Tuning a nanobody against a Chitinophaga GLPGLI family protein

The target is a GLPGLI family protein from Chitinophaga, or possibly one domain of it: MRTLYILIAVCLLGIQSLTAQQRFPSSGTITFEKTINMHAYINKRIKERPDDGMSKQFFESWRNSNPQFKRLNAKLSFAANRTLFTPMPDPGAQDFMSNSPGVYQANLIYTDLTTGLYTCQKQVYGDNMLINDTARAIQWKITSETREIAGYQCRRANAIVMDSIYVVAFYTDQIHVSGGPESFTGLPGMILGIALPHDNVTWFATNVDLTSVPATSIVPPKKGMPVTAAGMKEKIKSVWGNNGGSYIWWLLL

The starting binder is a 122-residue nanobody: QVQLQESGGGLVQAGGSLRLSCAASGSTSNILATGWYRQAPGKEREFVATILRSGVTNYADSVKGRFTISRDNAKNTVYLQMNSLKPEDTAVYYCAVLTYSRRRGYRLDDYWGQGTQVTVSS

Backbone model:
């Protein structure tokens, strides 16, 4: 009787081990929630400017009538070592903050992780630009810190991008794709969390759906004027002159 | 660029009423907020009232319940209805707008009118 229960328990543990072998997928869909601390973002922007006659009253009135946090969804589909990052529409696109690159950009980003090439459809001044270039080479420093995100054990990695933007990433080796939200790639597993601690924004996975997606659905966008990343930077500078320096990194992210 | 033209100032007895107007022209689609400010002789310019693009309003404590800011979007005009006027409301009243422009690197800029005199006699 007791020996039979032990044998049944060992067999059940073995069955669970066989089903656990299915936990290293290479295809699926991840929902990311982007969160912006809008009150902190605006306060930092006001403090970085000379005092003017209206900014304080505008901020206080806006802050009293608007939530502290703005949340936006985006979707990352992956198959065949390729990813497609798709932003969801911003329902508040008509307000002051919907036009700020630090809050919302409708970036549609295809990345081929085998070749290291990406295609990004980005809108600047209502014009679509189609960026084709090499994915940013991010110099990650992997740490021993861990955190659970969306049911996955993740490891923290840190980087500085574009010489000044601090990035904290959380990636899982339980998903064998070196992808992530937006343009963040290059860790030995899928990035499920990104924080820009000095820029009041995070992306965290809220759902991981490992149902296979057709590789034929993960294709580069085709809409927009073809440019390189450097070419787009020059076009942005031609419109803003030197004033674009404070915000150009958001458009290049 | 935004140009502002104030009108409606003048001389009024204490307890009386005035309605100030601020007509905006130029790049008015960039306006995030319109406000009224005042400056009495020998004093610093002070906030009176503001109306956001959303329609949200805010008032200085000294004018709450007496002054009302409103907007007519068809005319690009903001009004300040001033009731129960007191001699301490005597000042030059300035209209100002706060703008936000993608073409100026997502900057906040303000534009000011030249002012209109309000004098409240006792």
């Amino acid at each position: 009787m007791r020996t039979l229960y032990i044998l049944i328990a060992v067999c059940l543990l073995g069955i669970q081990s066989l089903t656990a072998q299915q936990r290293f997928p290479s295809s699926g869909t991840i929902t990311f929630e982007k969160t912006i601390n809008m009150h902190a973002y605006i306060n930092k922007r006001i403090k970085e400017r000379p005092d003017d006659g209206m900014s304080k009253q505008f901020f206080e009135s806006w802050r009293n009538s608007n939530p502290q946090f703005k949340r936006l969804n985006a979707k990352l589909s992956f198959a065949a070592n390729r990813t497609l990052f798709t932003p969801m529409p911003d329902p508040g696109a008509q307000d002051f903050m919907s036009n700020s690159p630090g809050v919302y950009q409708a970036n549609l980003i295809y990345t081929d992780l085998t070749t290291g090439l990406y295609t990004c459809q980005k809108q600047v001044y209502g014009d679509n630009m189609l960026i084709n270039d090499t994915a940013r080479a991010i110099q990650w420093k992997i740490t021993s810190e861990t955190r659970e995100i969306a049911g996955y054990q993740c490891r923290r990695a840190n980087a500085i991008v574009m010489d000044s933007i601090y990035v904290v990433a959380f990636y899982t080796d339980q998903i064998h794709v070196s992808g992530g939200p937006e343009s963040f790639t290059g860790l030995p597993g899928m990035i499920l969390g990104i924080a820009l601690p000095h820029d009041n924004v995070t992306w965290f996975a809220t759902n991981v759906d490992l149902t296979s997606v057709p590789a034929t659905s993960i294709v580069p966008p085709k809409k927009g004027m073809p440019v390189t990343a450097a070419g787009m930077k020059e076009k942005i500078k031609s419109v803003w002159g030197n004033n674009g320096g404070s915000y150009i990194w958001w458009l290049l992210l | 660029q935004v140009q502002l033209q104030e009108s409606g100032g003048g001389l009024v007895q204490a307890g009386g009423s005035l309605r100030l107007s601020c007509a905006a022209s130029g790049s008015t689609s960039n306006i995030l907020a319109t406000g009224w400010y005042r400056q009495a002789p020998g004093k610093e310019r002070e906030f009176v009232a503001t109306i956001l693009r959303s329609g949200v309003t805010n008032y200085a404590d000294s004018v709450k319940g007496r002054f009302t800011i409103s907007r007519d979007n068809a005319k690009n005009t903001v009004y300040l209805q001033m009731n129960s006027l007191k001699p301490e409301d005597t000042a030059v009243y300035y209209c100002a707008v706060l703008t936000y422009s993608r073409r100026r690197g997502y900057r906040l800029d303000d534009y000011w009118g030249q002012g209109t005199q309000v004098t409240v006699s006792s």

Structures and binding outcomes here all come from computation, with nothing measured. Numbering runs sequentially along each chain, without an antibody scheme.

The nanobody sits against a target helix. Its L32, A33, L52 and L98 surround target F58, while its framework Y37 and F47 meet target M54 and Q57. Its CDR3 reaches further, placing Y100 on target F96 and Y106 near target R45 and P101. Each candidate modifies the incumbent, the best binder so far.

1. Problem: Could L52→W, T57→L and R107→Q weaken the predicted interaction? Solution: Yes, likely by a lot. No reliable pose emerges. Binder L52 in CDR2 rests against target F58, S61 and W62, whereas the other two positions have no stable contact. Tryptophan may be too bulky for that spot, though its effect is not isolated.

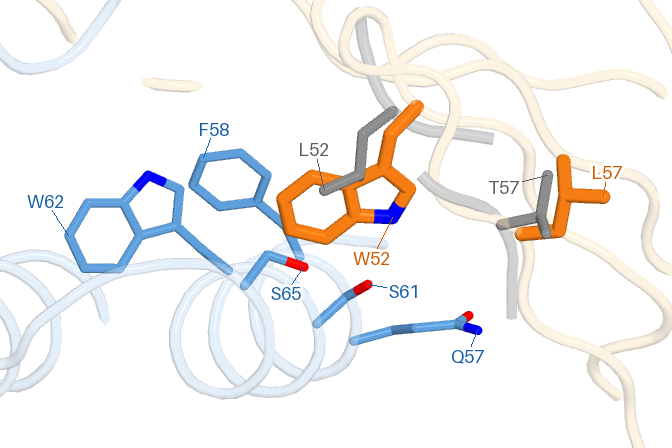
L52→W and T57→L near target F58, S61 and W62, with old side chains gray, new ones orange and target residues blue. Throughout, dashed lines are the polar contacts of just the one model drawn; some don't hold up in repeat predictions, and the text doesn't count them.

2. Problem: True or false: relative to the incumbent, L32→G, L52→R and R103→S are predicted to favor binding. Solution: False; they should strongly disfavor it. The complex cannot be placed with confidence. Glycine removes the CDR1 side chain lying on target F58 and F96, and arginine brings charge to the aromatic patch beside binder position 52. Either could undermine the hydrophobic contact.

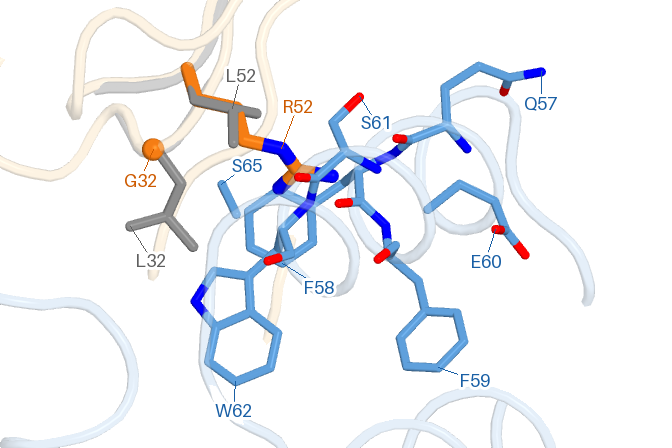
L52→R and L32→G, overlaid on the earlier pose, near target F58, S61 and W62.

3. Problem: Would T50→G and L108→K be a step backward? Solution: Yes, predicted binding worsens sharply. The pose becomes uncertain, although binder T50 only grazes target M54 and S61, and binder L108 only grazes target S55. Such light contacts do not explain the loss.

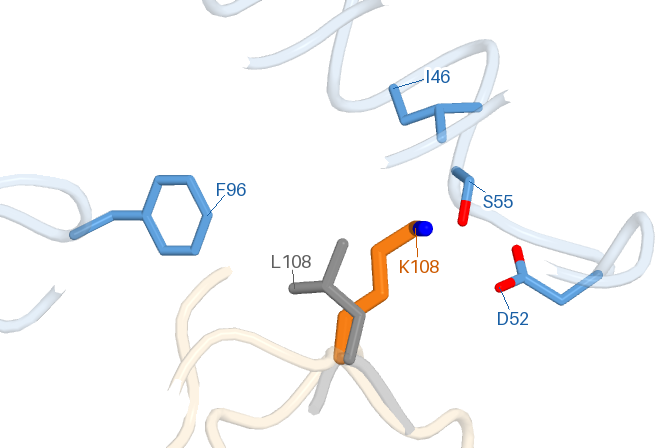
L108→K, overlaid on the earlier pose, near target I46, D52 and S55.

4. Problem: True or false: L98→Y, R103→G and G105→S make a weaker binder. Solution: True, it is predicted to be much weaker. In CDR3, tyrosine keeps leucine's contacts with target M54 and F58 and adds S55, while the other two positions stay peripheral. A larger ring with a polar tip may fit this helix less comfortably.

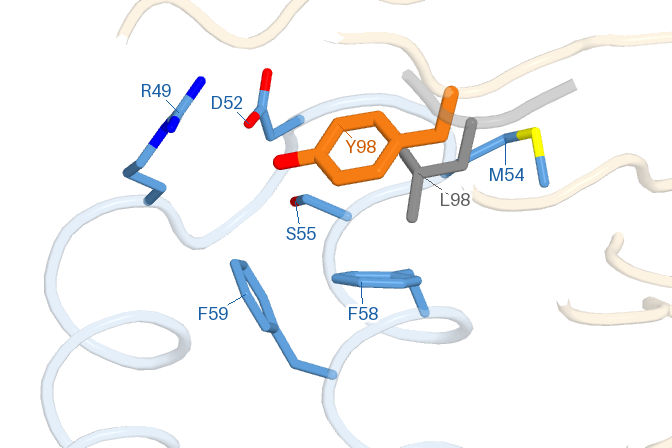
L98→Y beside target M54, S55 and F58.

5. Problem: How does predicted affinity change with L98→Y, R103→K and L108→I? Solution: It falls steeply. Binder Y98 again touches target S55 and F58, this time losing M54. A new backbone hydrogen bond from binder I108 to target R49 does not rescue the design. Suspicion grows around the tyrosine, which this candidate shares with the previous one.

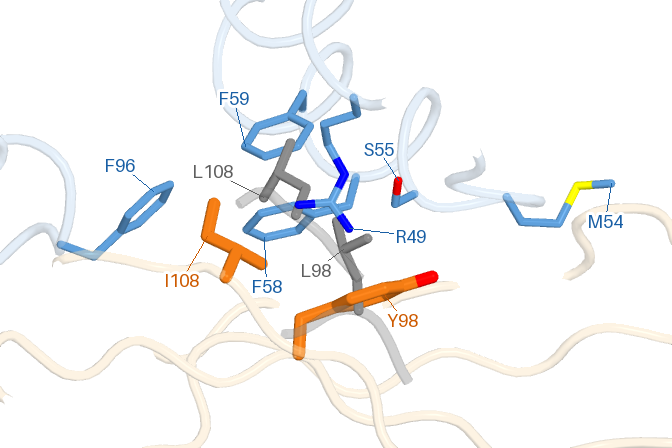
L98→Y and L108→I near target R49, M54, S55 and F58.

6. Problem: Could A33→M, R103→F and R107→Q weaken the interaction? Solution: Unlikely; they should strengthen it, and this candidate becomes the incumbent. In CDR1, alanine reaches only target F58, but methionine also covers M54 and Q57, plausibly filling spare room along the helix. Binder Q107 gains contact with target N243, while F103 has no consistent partner in this model. The three substitutions share the credit.

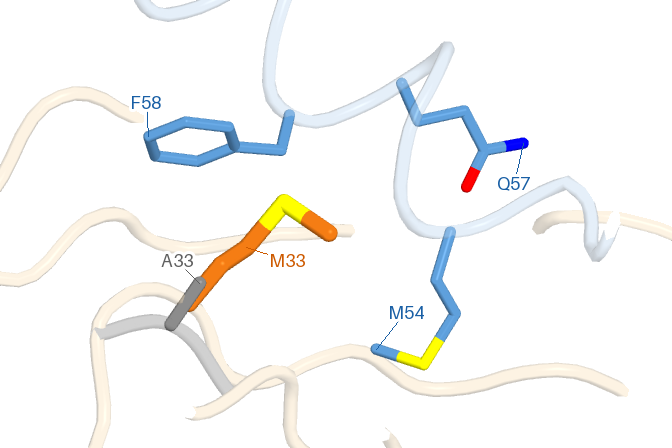
A33→M beside target M54, Q57 and F58.

7. Problem: True or false: relative to the incumbent, T57→I and Y100→M would favor binding. Solution: True, by prediction, and both carry forward. Binder position 57 stays off the interface, and M100 lies against target F96 and M97 just as tyrosine does. Elsewhere, binder R53 meets target F96, and binder N58 recovers a hydrogen bond to target S61. Flexible methionine may let the loops settle better.

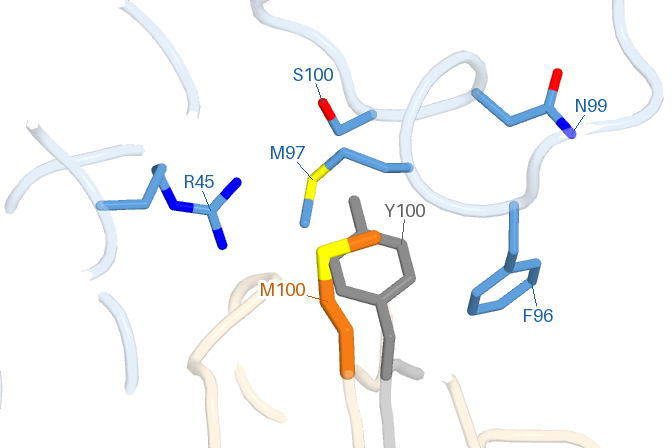
Y100→M near target F96, M97 and S100.

8. Problem: Would N30→V, L98→H and F103→Y set this binder back? Solution: Yes, modelled binding gets far worse. Binder H98 spreads from target F58 onto M54 and S55, again putting a polar ring in leucine's place. Binder Y103 leaves target Y125, V30 loses a faint touch on target F96, and Q107 drops its hydrogen bond to the target's G244 backbone. The histidine and the disturbed loop contacts are both plausible causes.

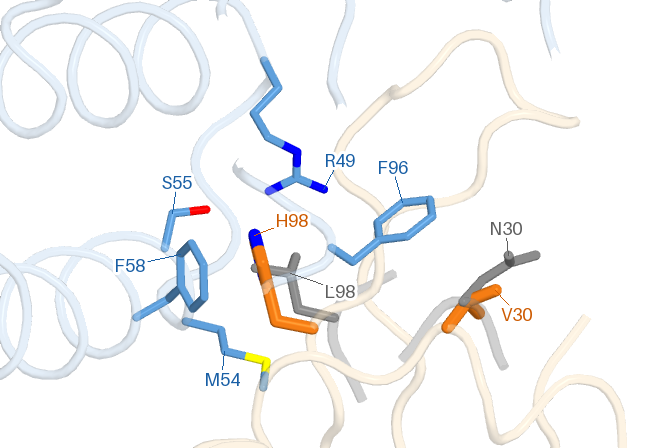
L98→H and N30→V near target M54, S55, F58 and F96.

9. Problem: True or false: N58→D, R104→H and G105→I weaken the binder. Solution: True, its predicted binding is weaker. Binder D58 preserves the hydrogen bond to target S61, but CDR3 changes partners. Its position 104 trades target N243 for W240, and I105 occupies target P101 and Y125. Binder Y106 loses target S100 and P101, and binder R102 loses its backbone bond to target W240, suggesting that isoleucine displaces its neighbors.

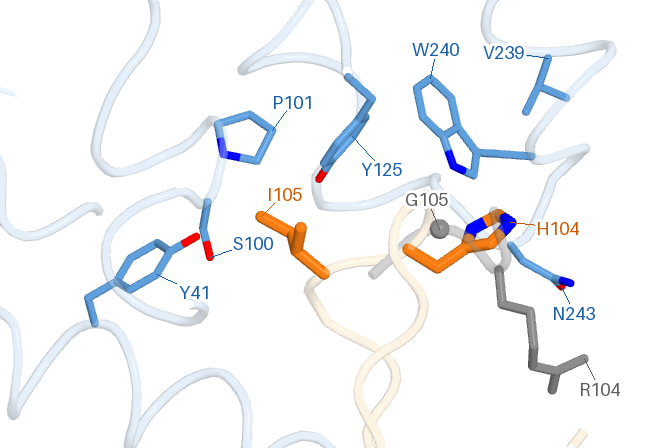
G105→I and R104→H near target P101, Y125 and W240, with the old binder overlaid on the new pose.

10. Problem: What happens to predicted affinity with V56→I, F103→R and Y106→G? Solution: It falls. Binder Y106 lies against target S100, P101 and W240 and makes a backbone hydrogen bond to R45; glycine keeps none of this. Binder R103 swaps packing on target Y125 for a backbone bond to W240, and I56 stays on target S65. Other CDR3 contacts shift too, as might follow from losing an aromatic anchor.

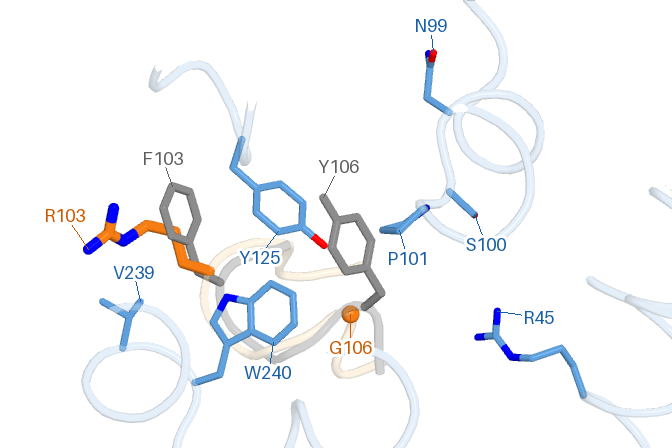
Y106→G and F103→R near target R45, P101, Y125 and W240.

11. Problem: Could S29→V, L32→F and M33→F weaken binding? Solution: Unlikely; binding should strengthen, making this the new incumbent. Binder F32 holds target F58 and F96 while giving up M97, and F33 retains target M54, Q57 and F58. Binder V29 makes no lasting contact. With partners so similar, the gain may come from rigid rings fitting the target's phenylalanines more snugly.

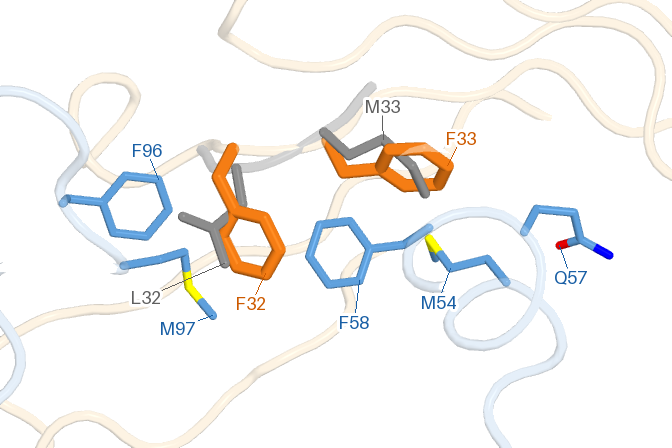
M33→F and L32→F near target M54, Q57, F58 and F96.

12. Problem: True or false: F33→D, M100→Y and Q107→R would favor binding over the incumbent. Solution: False; they are expected to disfavor it heavily. The model finds no convincing pose. Aspartate puts charge where a ring covers target M54 and F58, and arginine replaces the glutamine bonded to target N243 and G244. Binder Y100 and R107 both occur in the starting design, which docks, so aspartate is the leading suspect.

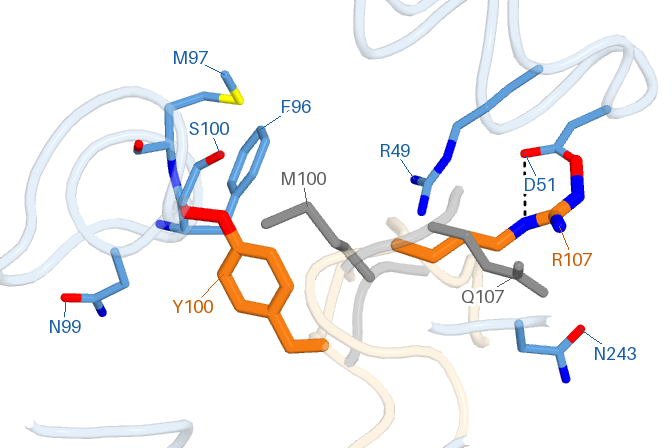
M100→Y and Q107→R near target F96, M97 and N243.

13. Problem: Would F103→L and L108→P be a step backward? Solution: Yes, a large one in the prediction. No dependable complex forms. Binder F103 rests on target Y125, and L108 now lies along target R45 and R49, with a backbone hydrogen bond to R49. Proline lacks a backbone NH and restricts the loop, which could disrupt this arrangement.

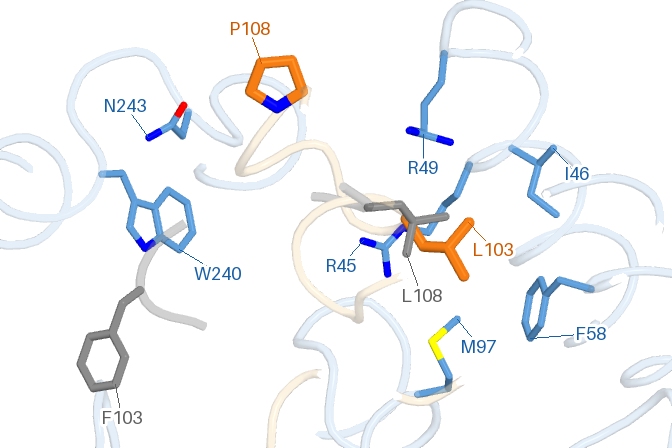
F103→L and L108→P, overlaid on the earlier pose, near target R45, R49 and W240.

14. Problem: True or false: F32→L, F103→Y and D109→S give a weaker binder. Solution: True, it is predicted to be far weaker. The substituted positions keep their partners: target F58 and F96, Y125, and a slight touch on R49, respectively. Binder Q107 loses its bond to target G244, as in the other candidate with F103→Y. That and the smaller side chain at binder position 32 may contribute, but the contacts scarcely explain so large a drop.

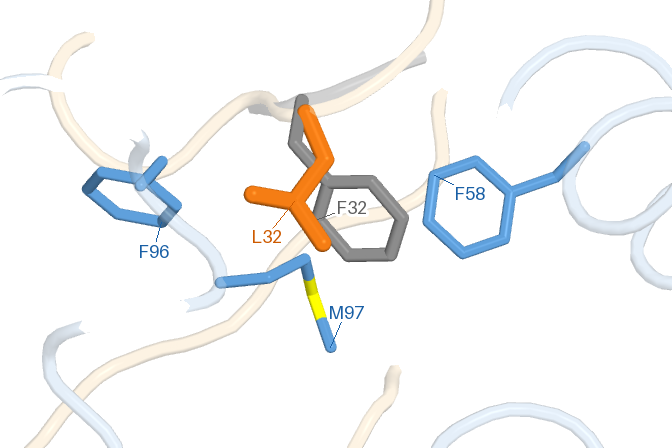
F32→L beside target F58, F96 and M97.

15. Problem: Describe the change in predicted affinity from R53→M, Y106→S and L108→E. Solution: It drops sharply. The binder has no trustworthy pose. The substitutions replace its R53 on target F96, its Y106 ring on target P101 and W240, and its L108 along target R45 and R49. Glutamate might seem suited to those arginines, but leucine's nonpolar packing may matter more; the accompanying changes leave that unresolved.

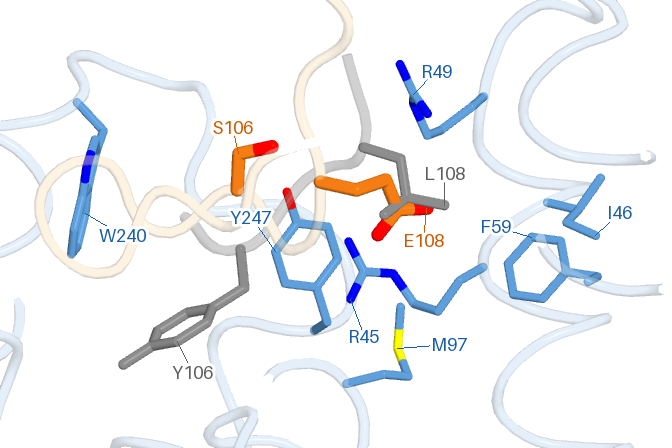
Y106→S and L108→E near target R45, R49 and W240.

16. Problem: Could F33→R, V56→A and L108→F weaken the interaction? Solution: Yes, probably severely. Docking is again uncertain. Arginine introduces charge against target M54 and F58, alanine shortens the side chain touching target S65, and phenylalanine adds bulk beside target R45 and R49. Both charges tried at binder position 33 accompany a lost pose, suggesting that the site prefers nonpolar groups.

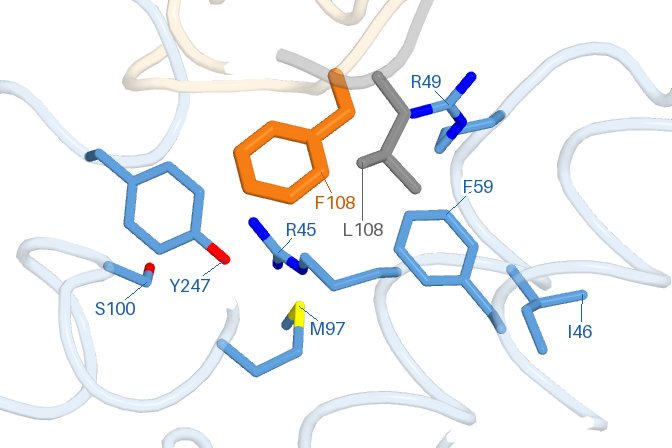
L108→F near target R45, I46 and R49.

The best design overall is candidate 11, with a confidently modelled interface and far better predicted binding than the start. It carries S29→V, L32→F, A33→F, T57→I, Y100→M, R103→F and R107→Q: QVQLQESGGGLVQAGGSLRLSCAASGSTVNIFFTGWYRQAPGKEREFVATILRSGVINYADSVKGRFTISRDNAKNTVYLQMNSLKPEDTAVYYCAVLTMSRFRGYQLDDYWGQGTQVTVSS

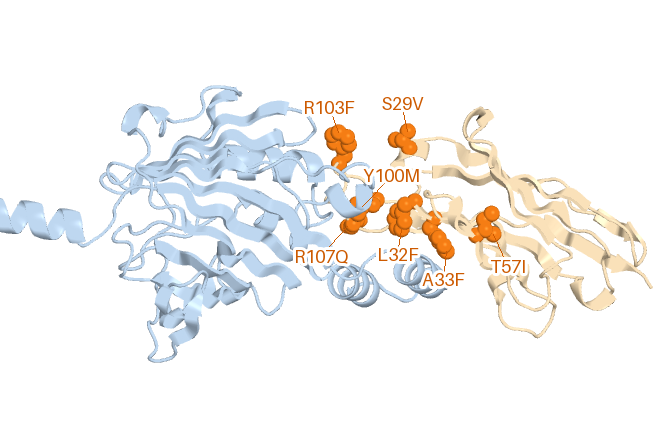
The final complex, with the target pale blue, the binder pale orange and side chains differing from the start as orange spheres.

The predictions favor a hydrophobic cover over target M54, F58 and F96: phenylalanines at binder positions 32 and 33, leucines at 52 and 98, and methionine at 100. Around it, they favor CDR3 keeping F103 on target Y125, Y106 on target P101 and W240, a polar Q107 bonded to target N243 and G244, and L108 along target R45 and R49.

They argue against charge at binder positions 33 and 52, polar rings at 98, bulk at 105 and small residues at 106. Every replacement of L52 or L108 also comes with much worse predicted binding. Because the substitutions always arrive in groups, these preferences remain inferences about each position.